A lysine stands out on one face of the target, a DUF4348 domain-containing protein from Porphyromonas: it is a positive charge on a helix with acidic residues to either side. The binder is a nanobody (VHH) modelled against this face.

Target sequence: MRHFLFFGLFLSILFAACNKNNVEEFDLFMKQFNEDLSFQKSRVIFPLKYEGYDIETDSLMLQEIPEEEWEEVDLSWDPSYKTRETDAYDREIIERKDTTIVHFQGVNNGINLEAVFVCKEGKWFLLHLSDRSM

Starting nanobody: QVQLVESGGGLVQAGGSLRLSCAASGSDFSDAIMGWYRQAPGKQRELVAAINSRGSTIYADSVKGRFTLSRDNAKNTVYLQMNSLKPEDTAVYYCNVDDGTDYWGQGTQVTVSS

Predicted complex (target, then binder):
Amino acid sequence: MRHFLFFGLFLSILFAACNKNNVEEFDLFMKQFNEDLSFQKSRVIFPLKYEGYDIETDSLMLQEIPEEEWEEVDLSWDPSYKTRETDAYDREIIERKDTTIVHFQGVNNGINLEAVFVCKEGKWFLLHLSDRSM
Amino acid sequence: QVQLVESGGGLVQAGGSLRLSCAASGSDFSDAIMGWYRQAPGKQRELVAAINSRGSTIYADSVKGRFTLSRDNAKNTVYLQMNSLKPEDTAVYYCNVDDGTDYWGQGTQVTVSS
């Protein structure tokens, strides 16, 4: 098959994508993301997709948050959050091929928050926030 | 009872080197992130370097290429090799161990004279 002349270019494109061997470790990324607010902003894909309830319509609405409207978030969690007296929640981290989902689920309350991160060129970026809390 | 024992701080001339160590005990820290923060007078505490249980590291931009973080999992000990020290590196350095809960050392002074 003499299309092998394009074979090298195709492999270069594949290796330029999210390279598994050079991907930031998500646990270290999250530590920096939560503790360095300048770094946090640099790792958001703008406009940020945001899903939440609209007060006026009482319905789930997808919005886009532009960079100039960005407000810092805190996605940190430790085991004390699961057992505290008010607004207790658990955290689940779901790792997929090129995405990682951080989900916060309320303990005896309606908290339901989700952050979706994507891997691009070996780096993690926040793509989507969802607040479906009741 | 969790204990973090820091050592290796002191006074050194610019261009010199120091090696900090922090030994953690009192829990199973095999899956923890370990590292160092620093705080100069009048400034906020900042992350210097962190290493996870798999040996992957992150560094503040200001120390990349000069500082090297390593860990010995058998001893629950993290080491910070600080080379090519600058007066701007002068701070109290704090060991951090993060197993989902943050534990902090008492701090060790590093002073870099010009």

Nothing here is measured: the structures and the effects on binding are a prediction model's presumably reasonable guesses. Residues are numbered sequentially along each chain, not by an antibody scheme.

The lysine is the target's Lys31, and its helical neighbours are Asp27, Leu28, Gln32 and Glu35. Glu25 lies in a nearby loop, and Trp77 to Ser80 form another patch. From the binder's CDR3, Asn96 hydrogen-bonds to the lysine, while Asp98 and Asp102 form salt bridges with it. Ile33 in CDR1 and Tyr37 in the framework rest against the helix, and CDR2 covers the target's Glu25, Asp27 and Leu28. Each variant is built on and compared with the reference, the best design so far, which is initially this nanobody.

N96Y, a swap in CDR3, reduces predicted binding. Tyrosine keeps the asparagine's hydrogen bond to the target's Lys31 and also presses against it, but the binder's Ile33 and Tyr37 lose their packing on that lysine. The ring probably gains its contact by crowding out its neighbours, and Asn96 stays.

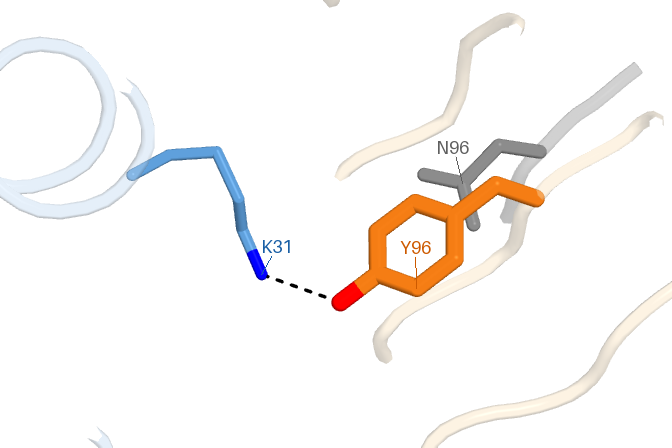
N96Y, with the old side chain in gray, the new one in orange and the target's Lys31 in blue. In every panel, a dashed line is a polar contact in that particular model; the description keeps to bonds found in a majority of the models.

With R54K and I58V together in CDR2, predicted binding is essentially unchanged. The binder's Arg54 forms salt bridges with the target's Glu25 and Asp27, whereas lysine, with its smaller charged group, reaches only Glu25. Valine keeps the isoleucine's contact with the target's Leu28 and adds Gln32. A loss and a gain may cancel, or both may matter little. Neither swap is kept.

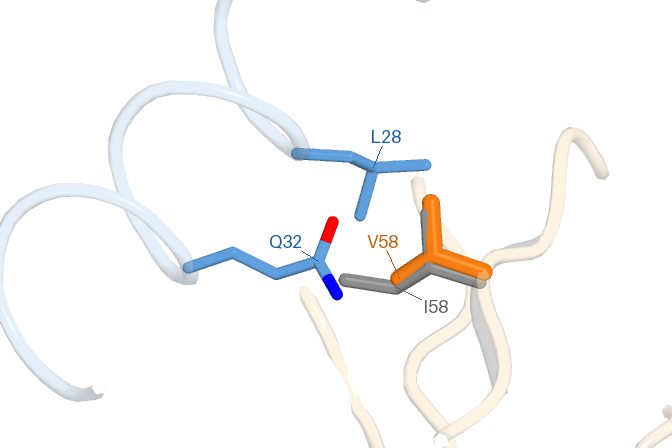
I58V beside the target's Leu28 and Gln32.

The next variant combines I33P, I58T and N96R, one in each CDR, and the predicted effect is strongly negative. The model cannot place this binder reliably, so only the old contacts offer clues. Proline replaces a side chain lying across the target's Asp27, Leu28 and Lys31, threonine makes a partner of Leu28 more polar, and arginine brings positive charge toward Lys31. Any of these could be responsible.

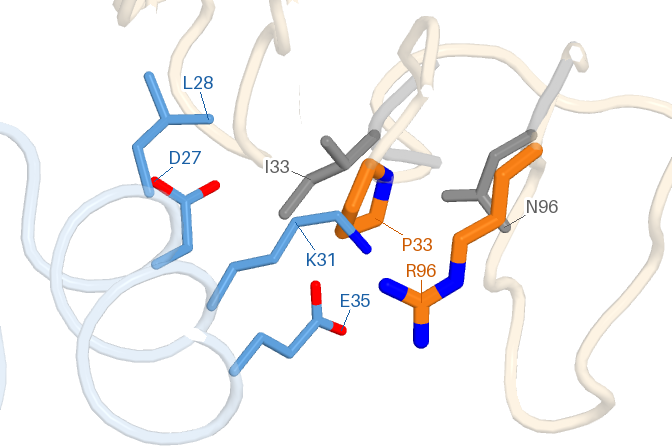
I33P and N96R laid onto the reference pose, with the target's Asp27, Leu28, Lys31 and Glu35.

D102E in CDR3 leaves predicted binding about the same. Glutamate preserves the aspartate's salt bridge to the target's Lys31, but the longer side chain also comes near the like charge of Glu35. The extra reach brings no evident benefit, and the reference stands.

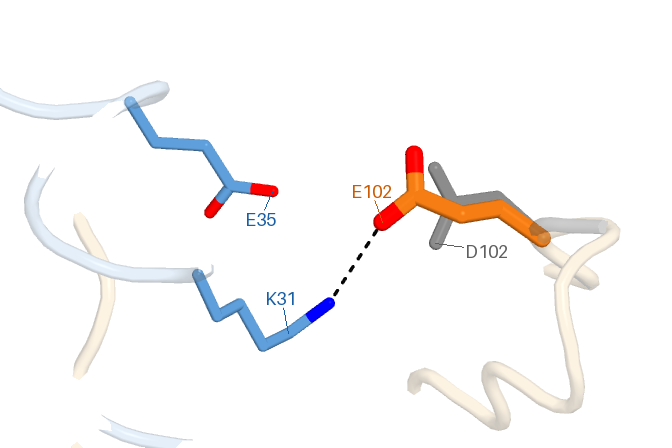
D102E with the target's Lys31 and Glu35.

Combining A50D and N52Y in CDR2 with T101R in CDR3 sharply reduces predicted binding, and no dependable pose emerges. In the reference, Ala50 grazes the target's Leu28 and Lys31, the binder's Asn52 hydrogen-bonds to Asp27 and rests on Leu28, and its Thr101 only skims Asp78 and Pro79. A charge beside the leucine or a bulky ring in the asparagine's place could be costly, but the swaps cannot be separated.

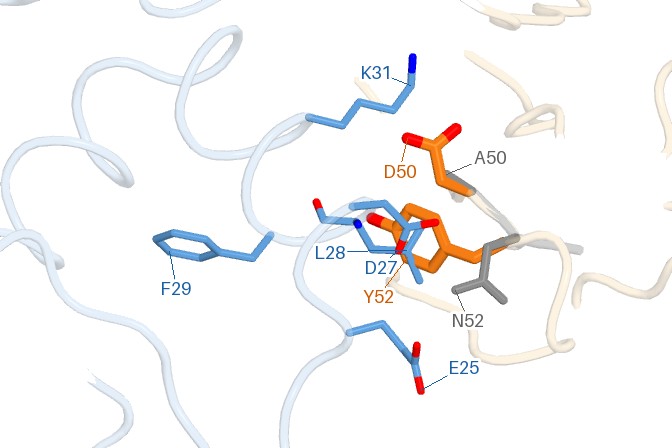
N52Y and A50D laid onto the reference pose, with the target's Glu25, Asp27, Leu28, Phe29 and Lys31.

For A50Y with S56K, both in CDR2, the predicted effect is large and negative. Tyrosine needs far more room than alanine beside the target's Leu28 and Lys31, and lysine replaces a serine that hydrogen-bonds to Glu25. A lysine near that glutamate looks attractive on paper, but the model offers no trustworthy arrangement in which to check the pairing.

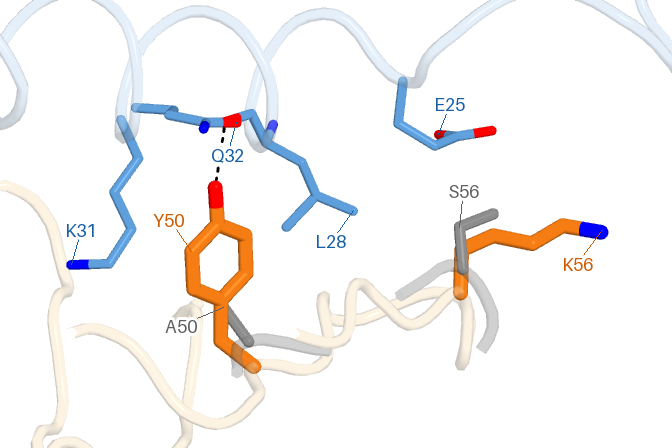
A50Y and S56K with the target's Glu25, Leu28, Lys31 and Gln32.

I51F, alone in CDR2, greatly reduces predicted binding and leaves the pose uncertain. The binder's Ile51 hardly meets the target's Leu28, so the contacts do not explain the result. This position usually points into a nanobody's core, where a larger ring might disturb the support for CDR2.

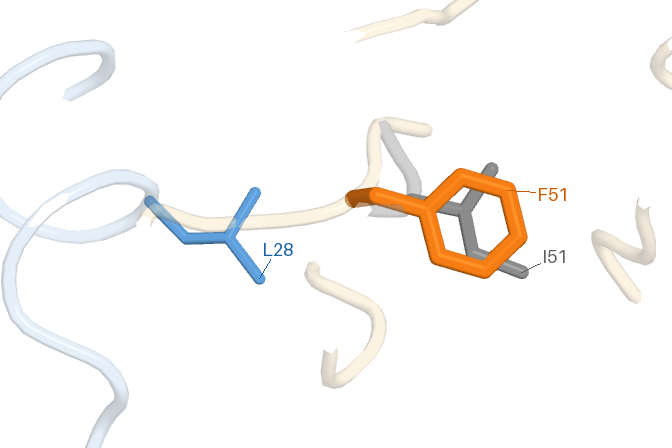
I51F laid onto the reference pose, near the target's Leu28.

Next door, A50I improves predicted binding. Where alanine only grazes the target's Leu28 and Lys31, isoleucine packs against both. A lysine has a hydrocarbon stem beneath its charged tip, so it and the leucine offer a greasy surface that the branched side chain probably covers better. The binder's Asp98 also settles against the lysine, although it comes close to the target's acidic Glu35. This variant becomes the reference.

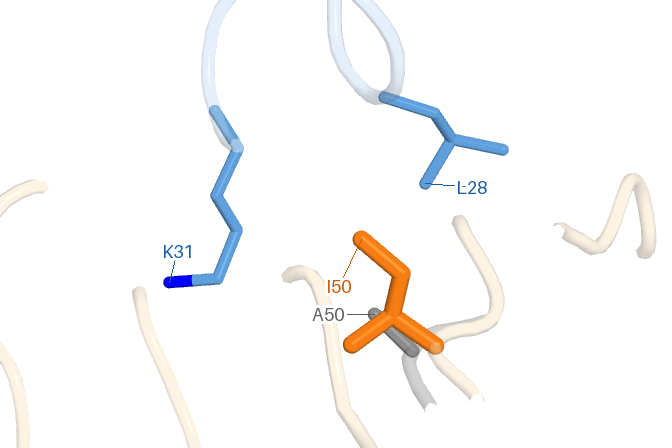
A50I with the target's Leu28 and Lys31.

Predicted binding falls steeply with N52E in CDR2. The binder's Asn52 hydrogen-bonds to the target's Asp27 and sits snugly against it and Leu28, while the variant has no reliable pose. Glutamate lacks the amide's hydrogen-bond donor and would bring negative charge up to Asp27, a likely reason for the loss.

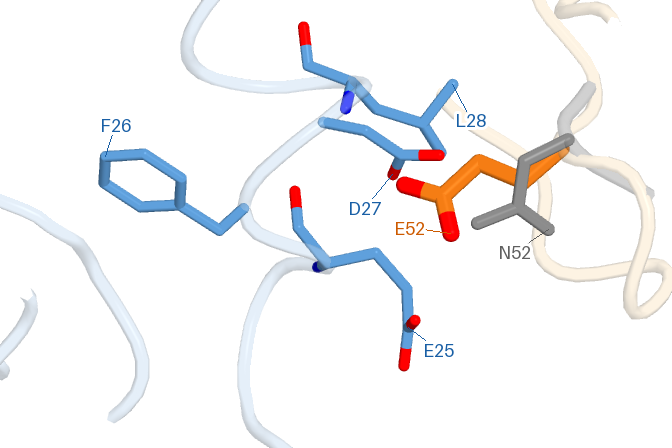
N52E laid onto the reference pose, with the target's Glu25, Phe26, Asp27 and Leu28.

I33W in CDR1, joined by I50L and R54T in CDR2, has a strongly negative predicted effect, and the model settles on no clear complex. Both isoleucines being replaced lie against the target's Leu28 and Lys31, and threonine cannot reproduce the arginine's salt bridges to Glu25 and Asp27. Bulk, shape and charge all change at once, so the blame cannot be assigned.

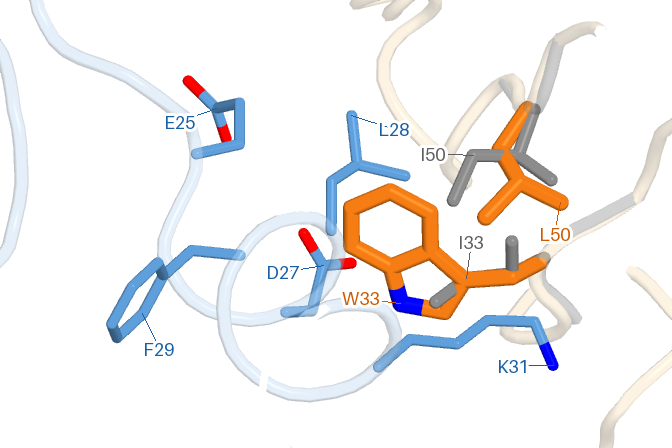
I33W and I50L laid onto the reference pose, with the target's Glu25, Asp27, Leu28, Phe29 and Lys31.

With I33M alone, predicted binding is reduced. Methionine still touches the target's Asp27 and Lys31 but misses Leu28. The binder's Ile50 also loses that leucine, and its Asn52 no longer packs against Asp27. A hydrogen bond gained between the binder's Ser56 and the target's Glu25 does not compensate, nor does relief of the like-charge approach to Glu35. Isoleucine's branched shape seems to matter beyond its being hydrophobic.

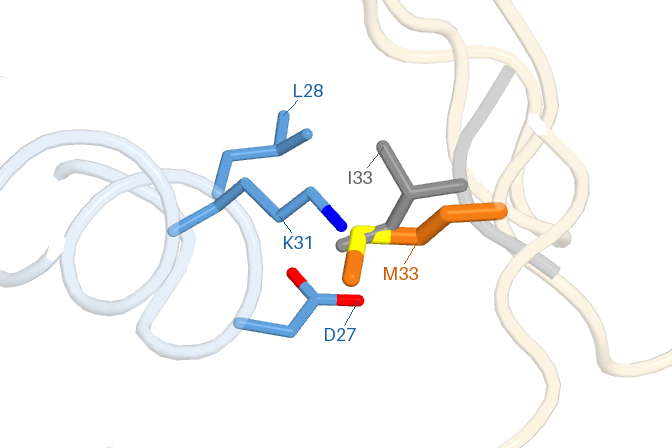
I33M with the target's Asp27, Leu28 and Lys31.

Pairing I51F with T57L in CDR2 lowers predicted binding greatly, leaving no credible pose. Both original residues only brush the target's Leu28, so direct contacts say little. The result matches that of I51F alone and reveals little about position 57.

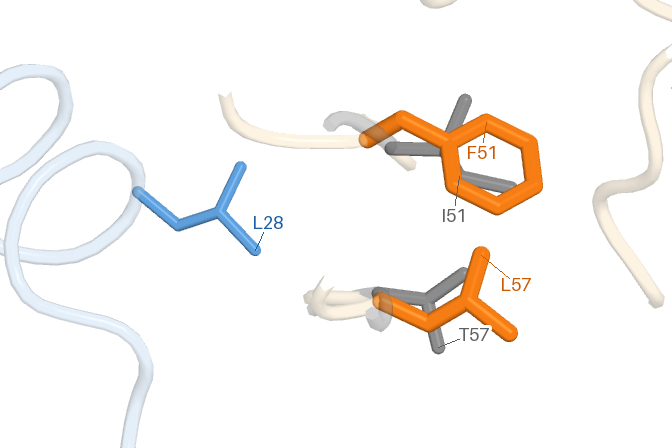
I51F and T57L laid onto the reference pose, near the target's Leu28.

For T57Y in CDR2 with T101Y in CDR3, the predicted effect is positive. Position 57 stays at the fringe of the target's Leu28. The binder's Thr101 has no consistent contact in the reference, but Tyr101 lies against the target's Asp78 and Pro79 and hydrogen-bonds to the backbone of Ser80. Aromatic rings sit well on proline, so this new foothold is the likelier cause, though neither swap is tested alone. Both enter the reference.

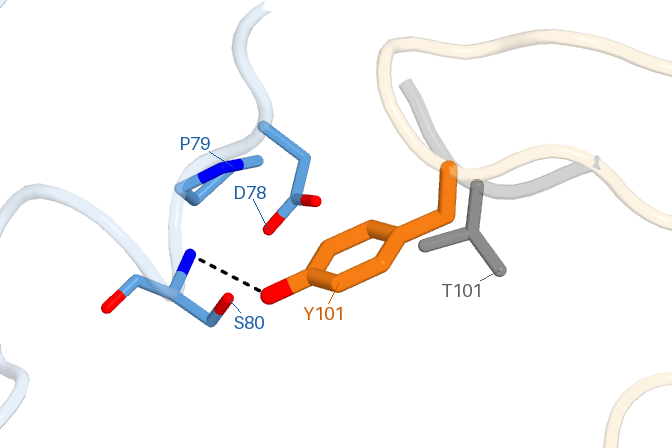
T101Y with the target's Asp78, Pro79 and Ser80.

R54H, S56T and I58F, all in CDR2, together reduce predicted binding by a wide margin. Histidine gives up the arginine's salt bridges to the target's Glu25 and Asp27, and phenylalanine contacts Gln32 instead of Leu28. Threonine adds a hydrogen bond to Glu25 and packing against Leu28, apparently too little to make up for this. Across the interface, the binder's Tyr101 loses its hold on the target's Pro79 and Ser80, suggesting that the disturbance spreads beyond CDR2.

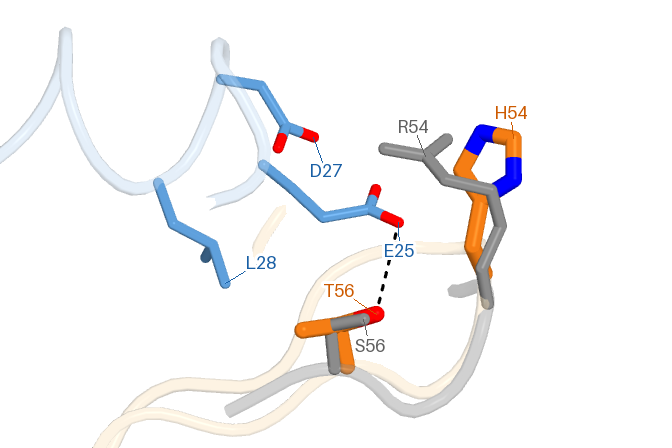
S56T and R54H with the target's Glu25, Asp27 and Leu28.

When I58V in CDR2 comes with G100E and D102N in CDR3, predicted binding is improved. Valine again adds the target's Gln32 to the contact with Leu28. The binder's Gly100 only skims Trp77 and Asp78, whereas its replacement, Glu100, rests on Pro79. Asparagine at 102 gives up a salt bridge to the target's Lys31 but also removes a negative charge near Glu35. The binder's Tyr101 loses its hydrogen bond to Ser80.

Added packing and less repulsion may outweigh those losses, but no swap can take sole credit, and I58V brings no net gain in its earlier pairing. All three are carried forward.

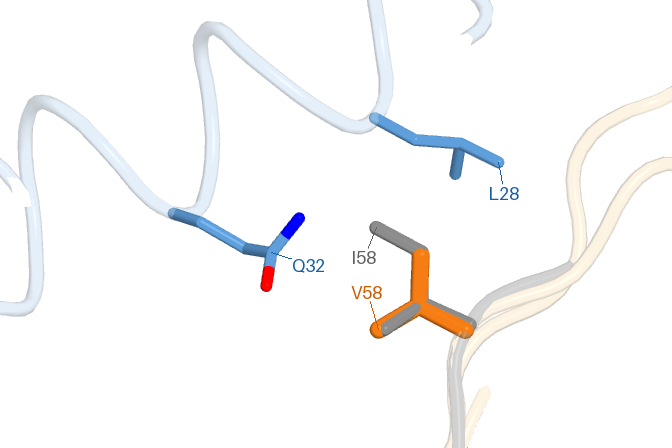
I58V with the target's Leu28 and Gln32.

I33Y in CDR1 with S56Y in CDR2 has a markedly negative predicted effect, and the binder's placement becomes unreliable. The original isoleucine fits against the target's Asp27, Leu28 and Lys31, and the serine against Glu25. Either spot may be too tight for a ring.

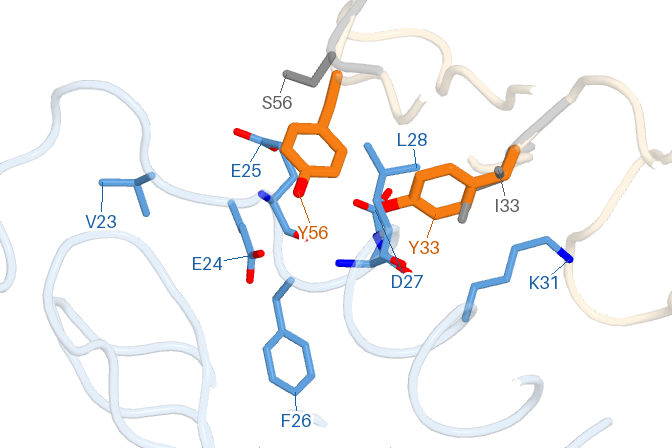
I33Y and S56Y laid onto the reference pose, with the target's Val23 to Leu28 and Lys31.

Across the three CDRs, I33R, I50E and Y101V reduce predicted binding drastically. The nanobody is modelled in a different pose. Its Arg33 leaves the helix and meets the target's own Arg96 and Asp98, lying against the like charge of the first and forming a salt bridge with the second. The binder's Glu50 finds no stable partner, and its Val101 trades the target's Asp78 and Pro79 for Glu51, Leu62 and His128. Charging the two isoleucine positions probably spoils the hydrophobic centre, though losing the tyrosine may contribute.

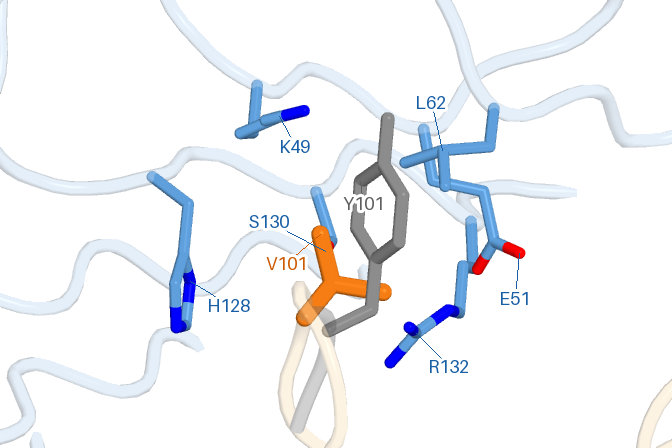
Y101V, with the reference binder laid onto the variant's pose, near the target's Lys49, Glu51, Leu62, His128, Ser130 and Arg132.

The best design overall carries A50I, T57Y, I58V, G100E, T101Y and D102N. Its predicted binding is greatly improved over the start, and its interface is modelled with confidence.

Final nanobody: QVQLVESGGGLVQAGGSLRLSCAASGSDFSDAIMGWYRQAPGKQRELVAIINSRGSYVYADSVKGRFTLSRDNAKNTVYLQMNSLKPEDTAVYYCNVDDEYNYWGQGTQVTVSS

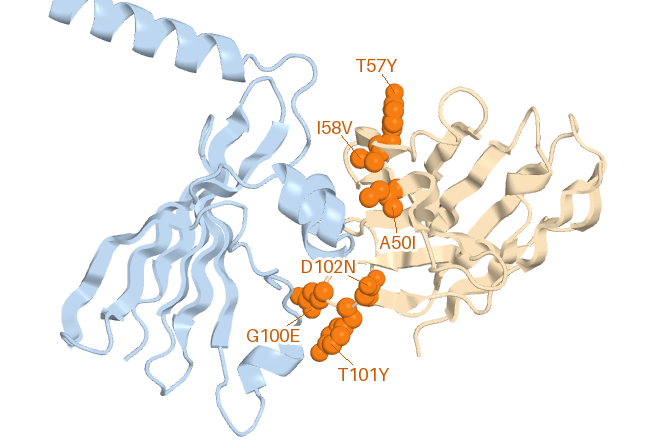
The whole final complex, with the target in pale blue, the binder in pale orange and the side chains that differ from the start as orange spheres.

Against this target, the predictions favor a compact, branched hydrophobic centre. The binder's Ile33 and Ile50 cover the target's Leu28 and Lys31, and its Val58 spans Leu28 and Gln32. The framework helps too, with Tyr37 against the target's Lys31 and Glu35, and Leu47 against its Gln32.

Around that centre, they favor matched polar partners. The binder's Asn96 and Asp98 hold the lysine, while position 102 can be neutral. Its Asn52 offers an amide to the target's Asp27, its Arg54 bridges Glu25 and Asp27, and its small Ser56 fits beside Glu25. The better-scoring designs also extend CDR3 to the target's Asp78 and Pro79 through Tyr101 and Glu100, although each of these arrives alongside other swaps.

The clearest things to avoid, each predicted to be harmful alone, are methionine at binder position 33, phenylalanine at 51, glutamate at 52 and tyrosine at 96. Less directly, the combined variants argue against rings or charges at 33 and 50, and against giving up the positive charge at 54.